Client: The target is a DUF5082 family protein from Priestia. What is the site like?

Target sequence: MFDELLVKMLTNNVSHLEEEMALNNKKIMQLQSAHDEISLEQEELMNNANLVNNPQLSSESWAGKYATEFSENRSKLEHAFKEIGNNQVEKVLQTIETKITYLQNQNRSLGESISSVNNRINQLNIEKE

Starting nanobody: QVQLQESGGGLVQAGGSLRLTCALSERDSRLRALGWFRQPPGKEREFVASLNSLDGSLHYTDSVKGRFTISRDNAENTLYLQMNSLKTEDTAVYYCAAARGLSTTDVSRMRYWGQGTQVTVSS

In silico complex, binder last:
């Protein structure tokens, strides 16, 4: 009778731990999806840095001095686009990765706890026999 | 620009082995999703095996578990697929793929693709 109550309590504990792992897995999947979307946006931001070189200059469109200054300003803008994409978005990606790693580590600990409790349940069932 | 190049395909008899190699042109720490996909004759491209380089996790489609092994050589910037106990059903064009995201099994999420290498398994 005491061992039956203990087994019931341990079994309920396992179910709770399994629910917590399932919730963490759902969060991980959502964070992975966000990371995928943000990574795509980062690539598009880097590609769009090249748009500042359009339209192409021609000698008929610009005097030589003004064409040179325009090209230099476009190069500076392209560099700034790349710095924004690399620095600002990178911090967001690193934060998402840190959270995913935290949840994965939490699930590793929960899995070890579940294994330990299941071993205890199995031992109690063997002792009843 | 990220470029992927596969090698090691060919004709092999059922029960045989092949090792596919994928050379990546650049080391890019943001290429966290690396994998092998295949297109059997008359079918759509499908997932085979993958590696998530954020946490080192490996994934395999069920039909290749225990027969195929994905691995990576960081020093040579290469991805491998060791294919053992090959079956005629493994006949396909095999592609190396990469992405900057974390999803490794979804064909639609892969951004960079190699040209493909033919694997033909004869009975």
């Amino acid at each position: 009778m005491f061992d039956e109550l203990l087994v019931k309590m341990l079994t309920n504990n396992v179910s709770h731990l399994e629910e917590e792992m399932a919730l963490n897995n759902k969060k991980i999947m959502q964070l992975q999806s966000a990371h995928d979307e943000i990574s795509l946006e980062q690539e598009e931001l880097m590609n769009n840095a090249n748009l500042v070189n359009n339209p192409q200059l021609s000698s008929e469109s610009w005097a030589g001095k003004y064409a040179t200054e325009f090209s230099e300003n476009r190069s500076k803008l392209e560099h700034a686009f790349k710095e924004i994409g690399n620095n600002q978005v990178e911090k967001v990606l690193q934060t998402i990765e840190t959270k995913i790693t935290y949840l994965q580590n939490q699930n590793r600990s929960l899995g070890e706890s579940i294994s330990s409790v299941n071993n205890r349940i199995n031992q109690l069932n063997i002792e009843k026999e | 620009q990220v470029q992927l190049q596969e090698s090691g395909g060919g004709l092999v008899q059922a029960g045989g082995s092949l090792r596919l190699t994928c050379a990546l042109s650049e080391r890019d720490s943001r290429l966290r999703a690396l994998g092998w996909f295949r297109q059997p004759p008359g079918k759509e491209r499908e997932f085979v095996a993958s590696l998530n380089s954020l946490d080192g996790s490996l994934h395999y489609t069920d039909s290749v578990k225990g027969r195929f092994t994905i691995s990576r050589d960081n020093a040579e910037n290469t991805l491998y697929l060791q294919m053992n106990s090959l079956k005629t059903e493994d006949t396909a064009v095999y592609y190396c793929a990469a992405a900057r995201g974390l999803s490794t099994t979804d064909v639609s999420r892969m951004r960079y693709w190699g040209q493909g290498t033919q694997v033909t398994v004869s009975s």

Consultant: It is a helical surface mixing acidic, polar and hydrophobic side chains. All structures and binding outcomes here are computed, not measured. Numbering runs sequentially along each chain, not by an antibody scheme.

Client: In the binder's CDR3 loop, Gly101 grazes the target, Leu102 packs against target Gln32 and His35, and Arg111 forms a salt bridge with target Glu43. Tell me what Gly101Pro + Leu102Phe + Arg111Ser does to affinity.

Consultant: It lowers predicted affinity sharply. No reliable bound arrangement emerges, so contacts cannot show which substitution is responsible.

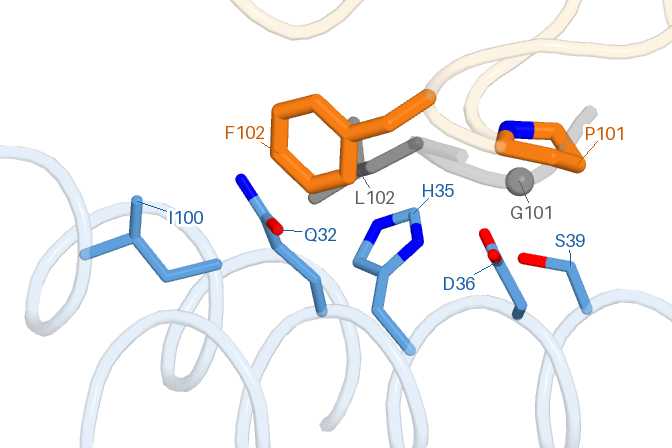
Leu102Phe and Gly101Pro near target Gln32, His35 and Asp36, with old side chains gray, new ones orange and target residues blue. The close-ups each come from a single predicted structure, whose polar contacts are dashed; the text goes by what most predictions agree on, which may be fewer bonds.

Client: Binder Asp55, Ser103 and Tyr112 hydrogen-bond to target Gln104, Asp36 and Glu43, respectively. Could Asp55Phe + Ser103His + Tyr112Lys weaken the interaction?

Consultant: Yes, it is predicted to weaken it greatly, leaving the binder's placement uncertain. Disturbing three hydrogen-bonding residues together may be too much. The starting design remains the current lead.

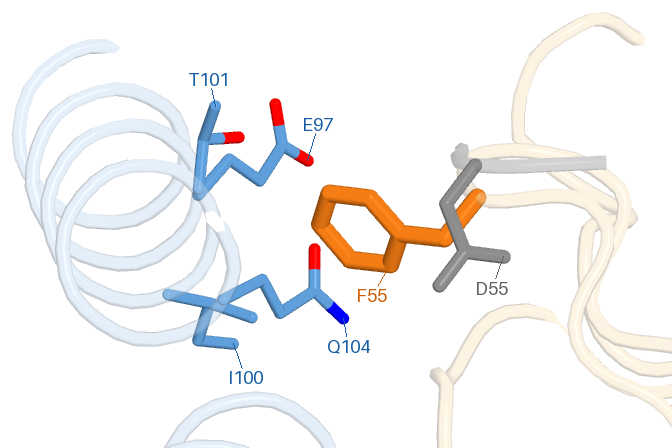
Asp55Phe beside target Ile100, Thr101 and Gln104.

Client: Binder Gly101 only brushes target His35, Asp36 and Ser39, while Ser103 bonds to that aspartate through side chain and backbone. Is the Gly101Leu + Ser103Leu variant a better binder than the current lead?

Consultant: Yes, it is predicted to be better, and becomes the current lead. Leu101 packs against target Asp36 and Leu40. Leu103 rests on target Gln32 and keeps the backbone bond. Covering more of the helix probably outweighs losing serine's side-chain bond, though neither leucine can be credited alone.

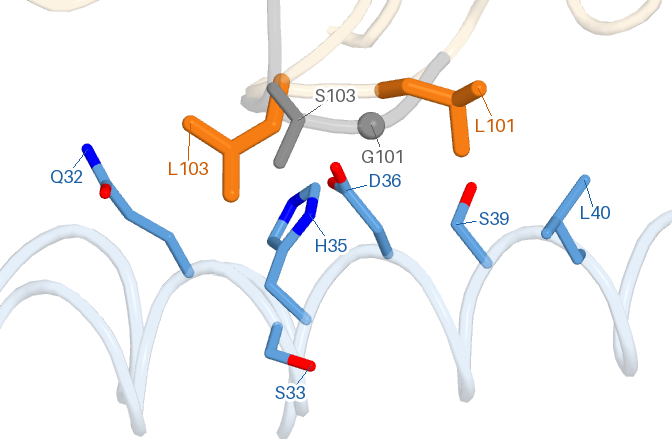
Gly101Leu and Ser103Leu with target Gln32, Asp36 and Leu40.

Client: Binder Leu101 now lies against target Asp36 and Leu40, whereas binder Asp28 and Val107 make no lasting contact. What does Asp28Thr + Leu101Gly + Val107Leu do to affinity?

Consultant: Computed affinity falls steeply. Thr28 and Leu107 remain unengaged, and Gly101 hardly reaches the target. Binder Leu103 shifts its packing from target Gln32 to Asp36, and binder Arg100 loses a backbone hydrogen bond to target Ser39. Removing Leu101's packing seems the likeliest cause, but is not isolated.

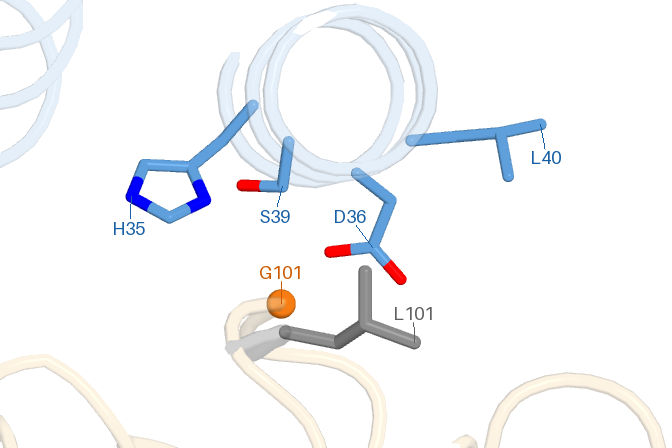
Leu101Gly facing target Asp36, Ser39 and Leu40.

Client: Binder Arg30 pairs with target Glu90 and Glu97, Leu101 covers target Asp36 and Leu40, and Tyr112 now just skims target Glu43. Could Arg30Gln + Leu101Asn + Tyr112His weaken the interaction?

Consultant: Yes, a large loss is expected, with no dependable binding geometry. Plausibly, glutamine lacks the charge for those glutamates and asparagine poorly replaces leucine's hydrophobic surface.

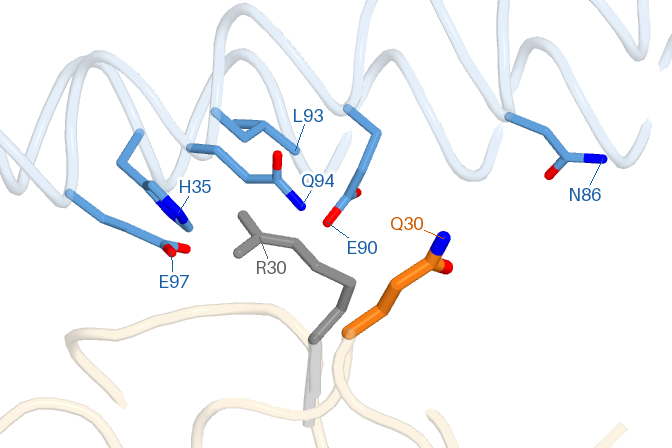
Arg30Gln near target Glu90, Leu93 and Glu97.

Client: Binder Leu102 sits against target Gln32 and His35, with a backbone hydrogen bond to target Asp36. Is the Leu102Tyr variant better than the current lead?

Consultant: No, it is modelled as a far poorer binder. Tyrosine keeps those contacts and adds target Ile100, while binder Arg30 stops packing against target Glu90. That hardly explains so large a drop; perhaps the bulky, polar-tipped ring fits less comfortably.

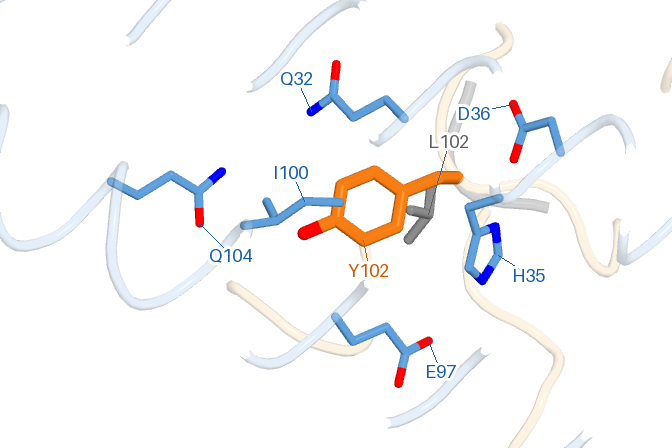
Leu102Tyr among target Gln32, His35, Asp36 and Ile100.

Client: Ser53, in the binder's CDR2, has no persistent target contact. Tell me what Ser53Leu does to affinity.

Consultant: It raises predicted affinity and joins the current lead. Leu53 makes no persistent contact either, so the interface leaves the gain unexplained. An effect on loop shape is possible.

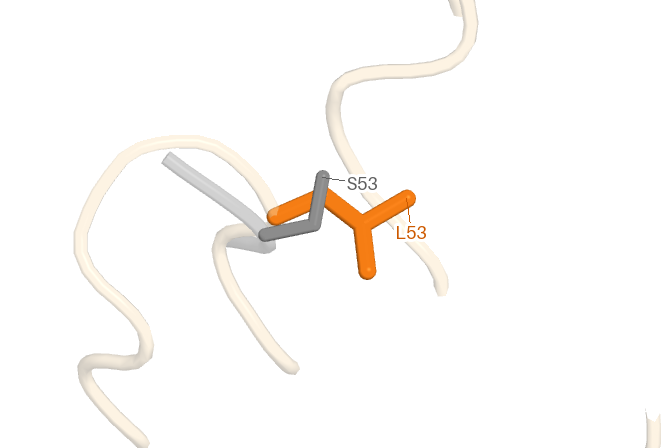
Ser53Leu, with no target residue close enough to draw.

Client: Could Leu102Glu, replacing the leucine against target Gln32 and His35, weaken the interaction?

Consultant: Yes, severely in the prediction, and the variant finds no convincing position on the target. Glutamate would bring a negative charge close to target Asp36, where repulsion and the cost of shedding water probably count against it.

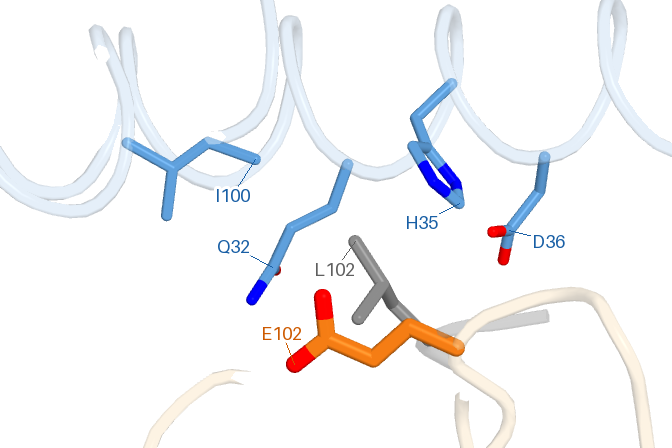
Leu102Glu overlaid on the earlier design's pose, near target Gln32, His35 and Asp36.

Client: Binder Asp55 hydrogen-bonds to target Gln104, and Leu103 packs against target Gln32 and Ser33. Does Asp55His + Leu103Asn make a better binder than the current lead?

Consultant: No, it is predicted to be poorer. His55 leans on target Gln104, while Asn103 retains only the backbone bond to target Asp36. Binder Leu54 and Arg109 gain packing, but binder Arg100 loses its links to target Ser39 and Glu43. Reduced packing at binder position 103 may contribute.

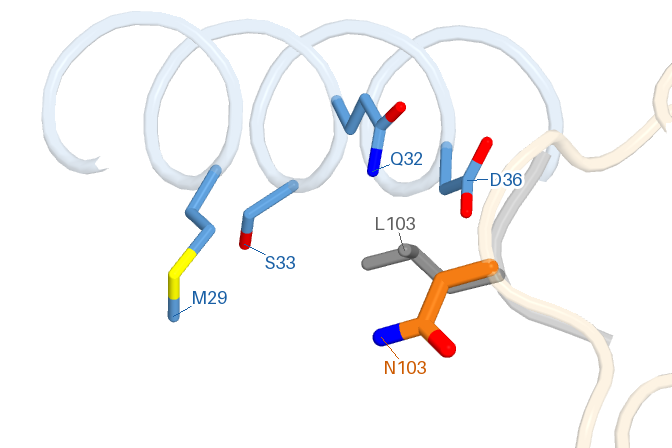
Leu103Asn beside target Met29, Gln32, Ser33 and Asp36.

Client: Binder Leu102 and Leu103 together cover target Gln32, Ser33 and His35, and both make backbone bonds to target Asp36. What does Leu102Asp + Leu103Phe do to affinity?

Consultant: It greatly lowers expected affinity, and no trustworthy complex emerges. An acid near target Asp36 would fit the Leu102Glu result, although phenylalanine's bulk could also interfere.

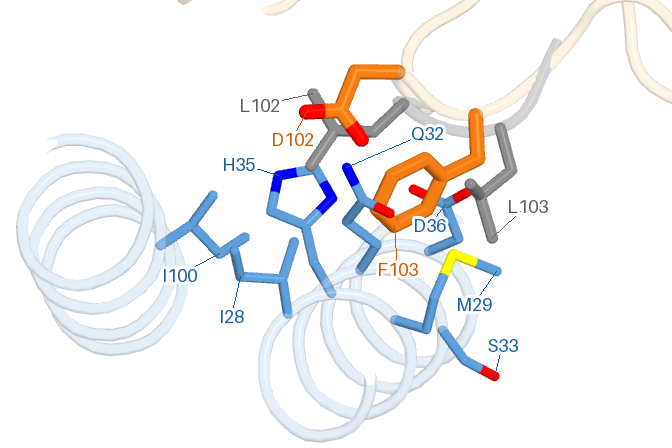
Leu102Asp and Leu103Phe overlaid on the earlier design's pose, near target Gln32, Ser33, His35 and Asp36.

Client: Binder Asp55 still bonds to target Gln104, while binder Ala99 and Val107, in CDR3, lack steady contacts. Could Asp55Leu + Ala99Ser + Val107Pro weaken the interaction?

Consultant: Unlikely; it is predicted to strengthen it, and all three enter the current lead. Leu55 packs against target Ile100 and Gln104, with a backbone bond to the latter. Binder Leu54 gains target Ile100 and Thr101, and binder Asn52 bonds to target Gln32, although binder Arg100 loses its hold on target Ser39 and Glu43. Better hydrophobic packing by CDR2 is a plausible reason, but Ser99 and Pro107, still unengaged, might help indirectly.

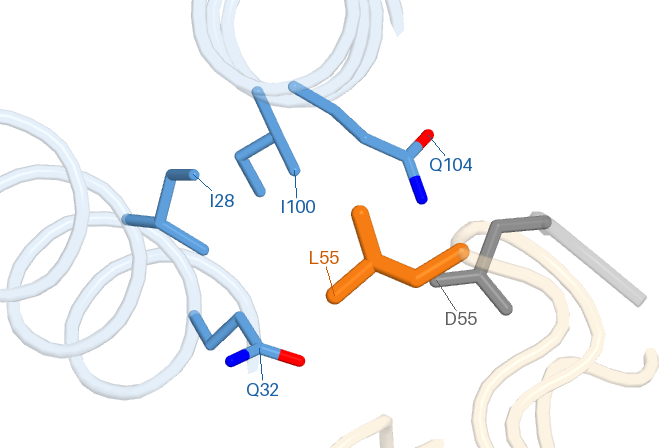
Asp55Leu with target Ile28, Gln32, Ile100 and Gln104.

Client: Binder Leu55 covers target Ile100 and Gln104, Leu101 covers target Asp36 and Leu40, and Leu103 covers target Met29, Gln32 and Ser33. Is Leu55Asp + Leu101Gly + Leu103Ser better than the current lead?

Consultant: No, its computed binding is poorer. Asp55 and Ser103 recover their original hydrogen bonds, and some contacts form around target Leu40 and Glu43. However, the three leucines' packing disappears, as do the recent gains of binder Asn52 and Leu54. Nonpolar coverage seems worth more here than the restored bonds.

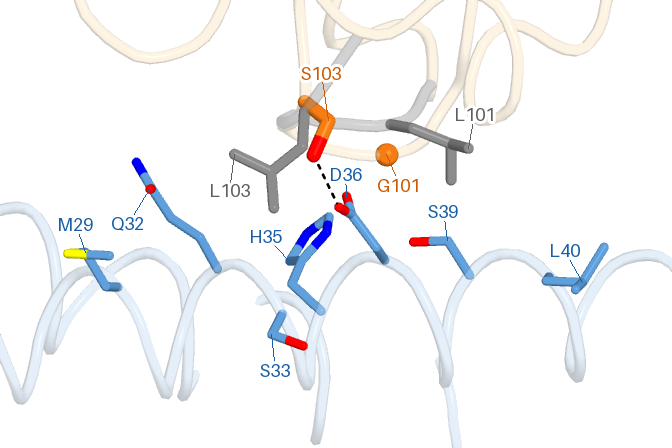
Leu103Ser and Leu101Gly along target Met29, Gln32, Asp36 and Leu40.

Client: Binder Leu55 touches target Ile100 and Gln104, and binder Arg100 now merely grazes target His35 and Ser39. Tell me what Leu55Phe + Arg100Thr does to affinity.

Consultant: Modelled affinity drops a long way. Phe55 adds target Thr101 but loses the backbone bond to target Gln104, while Thr100 stays peripheral. Binder Arg30 loses its salt bridge, Asn52 its hydrogen bond, and Leu54 its contact with target Ile100. The ring may displace CDR2, though removing a positive charge near this acidic target could matter too.

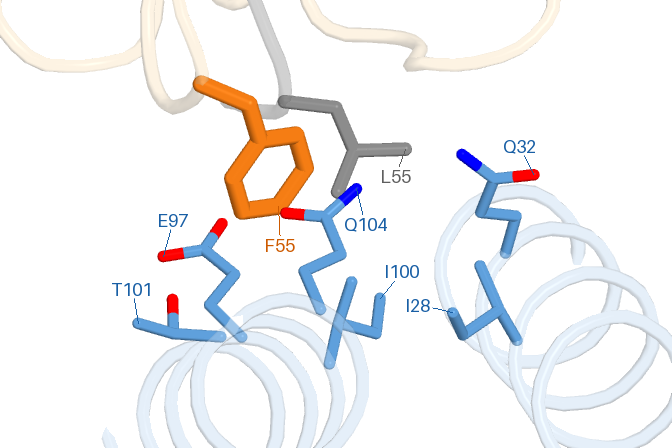
Leu55Phe near target Ile100, Thr101 and Gln104.

Client: Binder Arg30 forms a salt bridge with target Glu90, and Leu54 rests on target Glu97, Ile100 and Thr101. Could Arg30His + Leu54Phe weaken the interaction?

Consultant: Yes, it is expected to weaken it greatly. His30 packs against and hydrogen-bonds to target Glu90 without the salt bridge, and Phe54 misses target Thr101. Binder Asn52 and Leu55 also lose their hydrogen bonds. Lost charge, added bulk or both could be responsible.

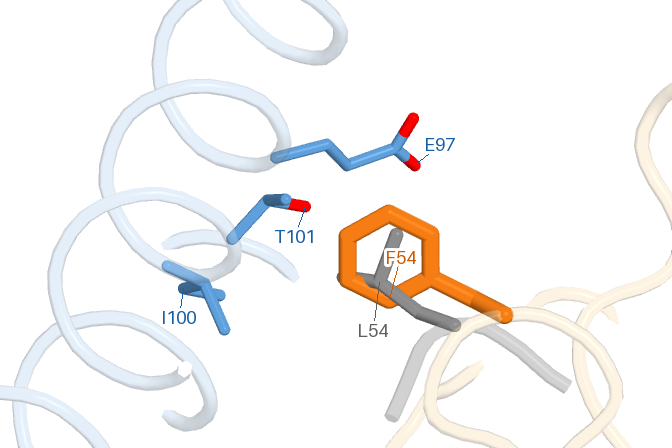
Leu54Phe beside target Glu97, Ile100 and Thr101.

Client: Binder Leu102 still lies against target Gln32 and His35. Is the Leu102Gln variant a better binder than the current lead?

Consultant: No, it is predicted to be poorer. Glutamine keeps those contacts, hydrogen-bonds to target Gln32 and packs against target Asp36, but binder Asn52 loses its own bond to target Gln32. Trading one bond for another may not repay the cost of burying a polar amide.

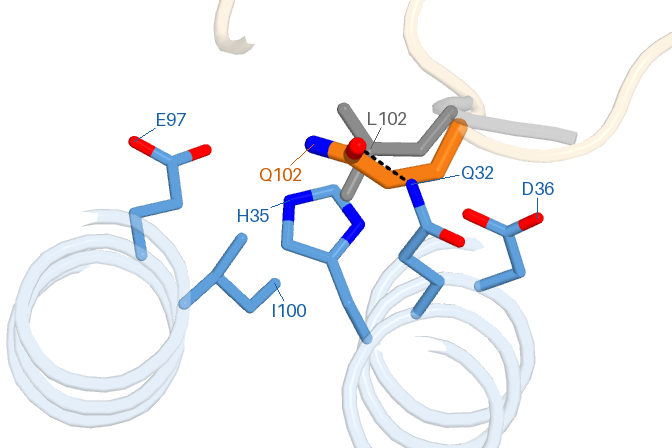
Leu102Gln among target Gln32, His35 and Asp36.

Client: Which design is best overall?

Consultant: The one carrying Ser53Leu + Asp55Leu + Ala99Ser + Gly101Leu + Ser103Leu + Val107Pro. It is predicted to bind far better than the starting nanobody, with a confidently modelled interface.

Final sequence: QVQLQESGGGLVQAGGSLRLTCALSERDSRLRALGWFRQPPGKEREFVASLNLLLGSLHYTDSVKGRFTISRDNAENTLYLQMNSLKTEDTAVYYCAASRLLLTTDPSRMRYWGQGTQVTVSS

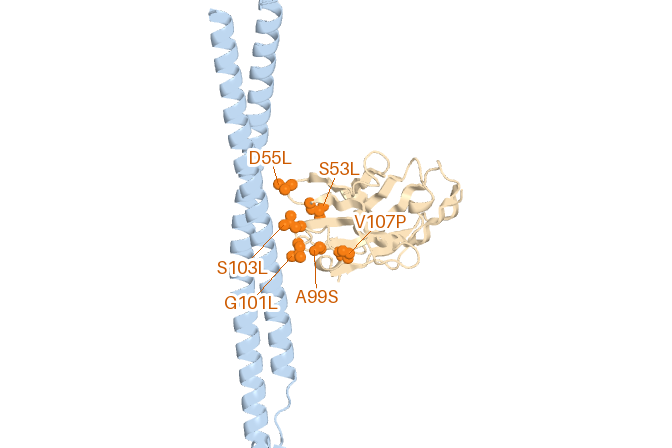
The whole final complex, with the target pale blue, the binder pale orange and side chains that differ from the start as orange spheres.

Client: What does this target want from a binder?

Consultant: The predictions favor two patches of medium-sized hydrophobic side chains. In CDR3, binder Leu101, Leu102 and Leu103 cover the target helix from Met29 to Leu40, with backbone hydrogen bonds to target Asp36. In CDR2, binder Leu54 and Leu55 gather around target Ile100, while binder Asn52 bonds to target Gln32. Binder Leu53 is favored without steady contact.

Around these patches, the predictions favor keeping positive charges: binder Arg30, Arg32, Arg109 and Arg111 pair with target Glu90, Glu97, Asp36 and Glu43, respectively, though none is tested alone.

They argue most clearly against acidic, polar or aromatic replacements for binder Leu102. Less certainly, because the substitutions come in groups, they disfavor small or polar residues at binder positions 101 and 103, phenylalanine at 54 or 55, and losing Arg30. An extra contact does not by itself improve predicted binding.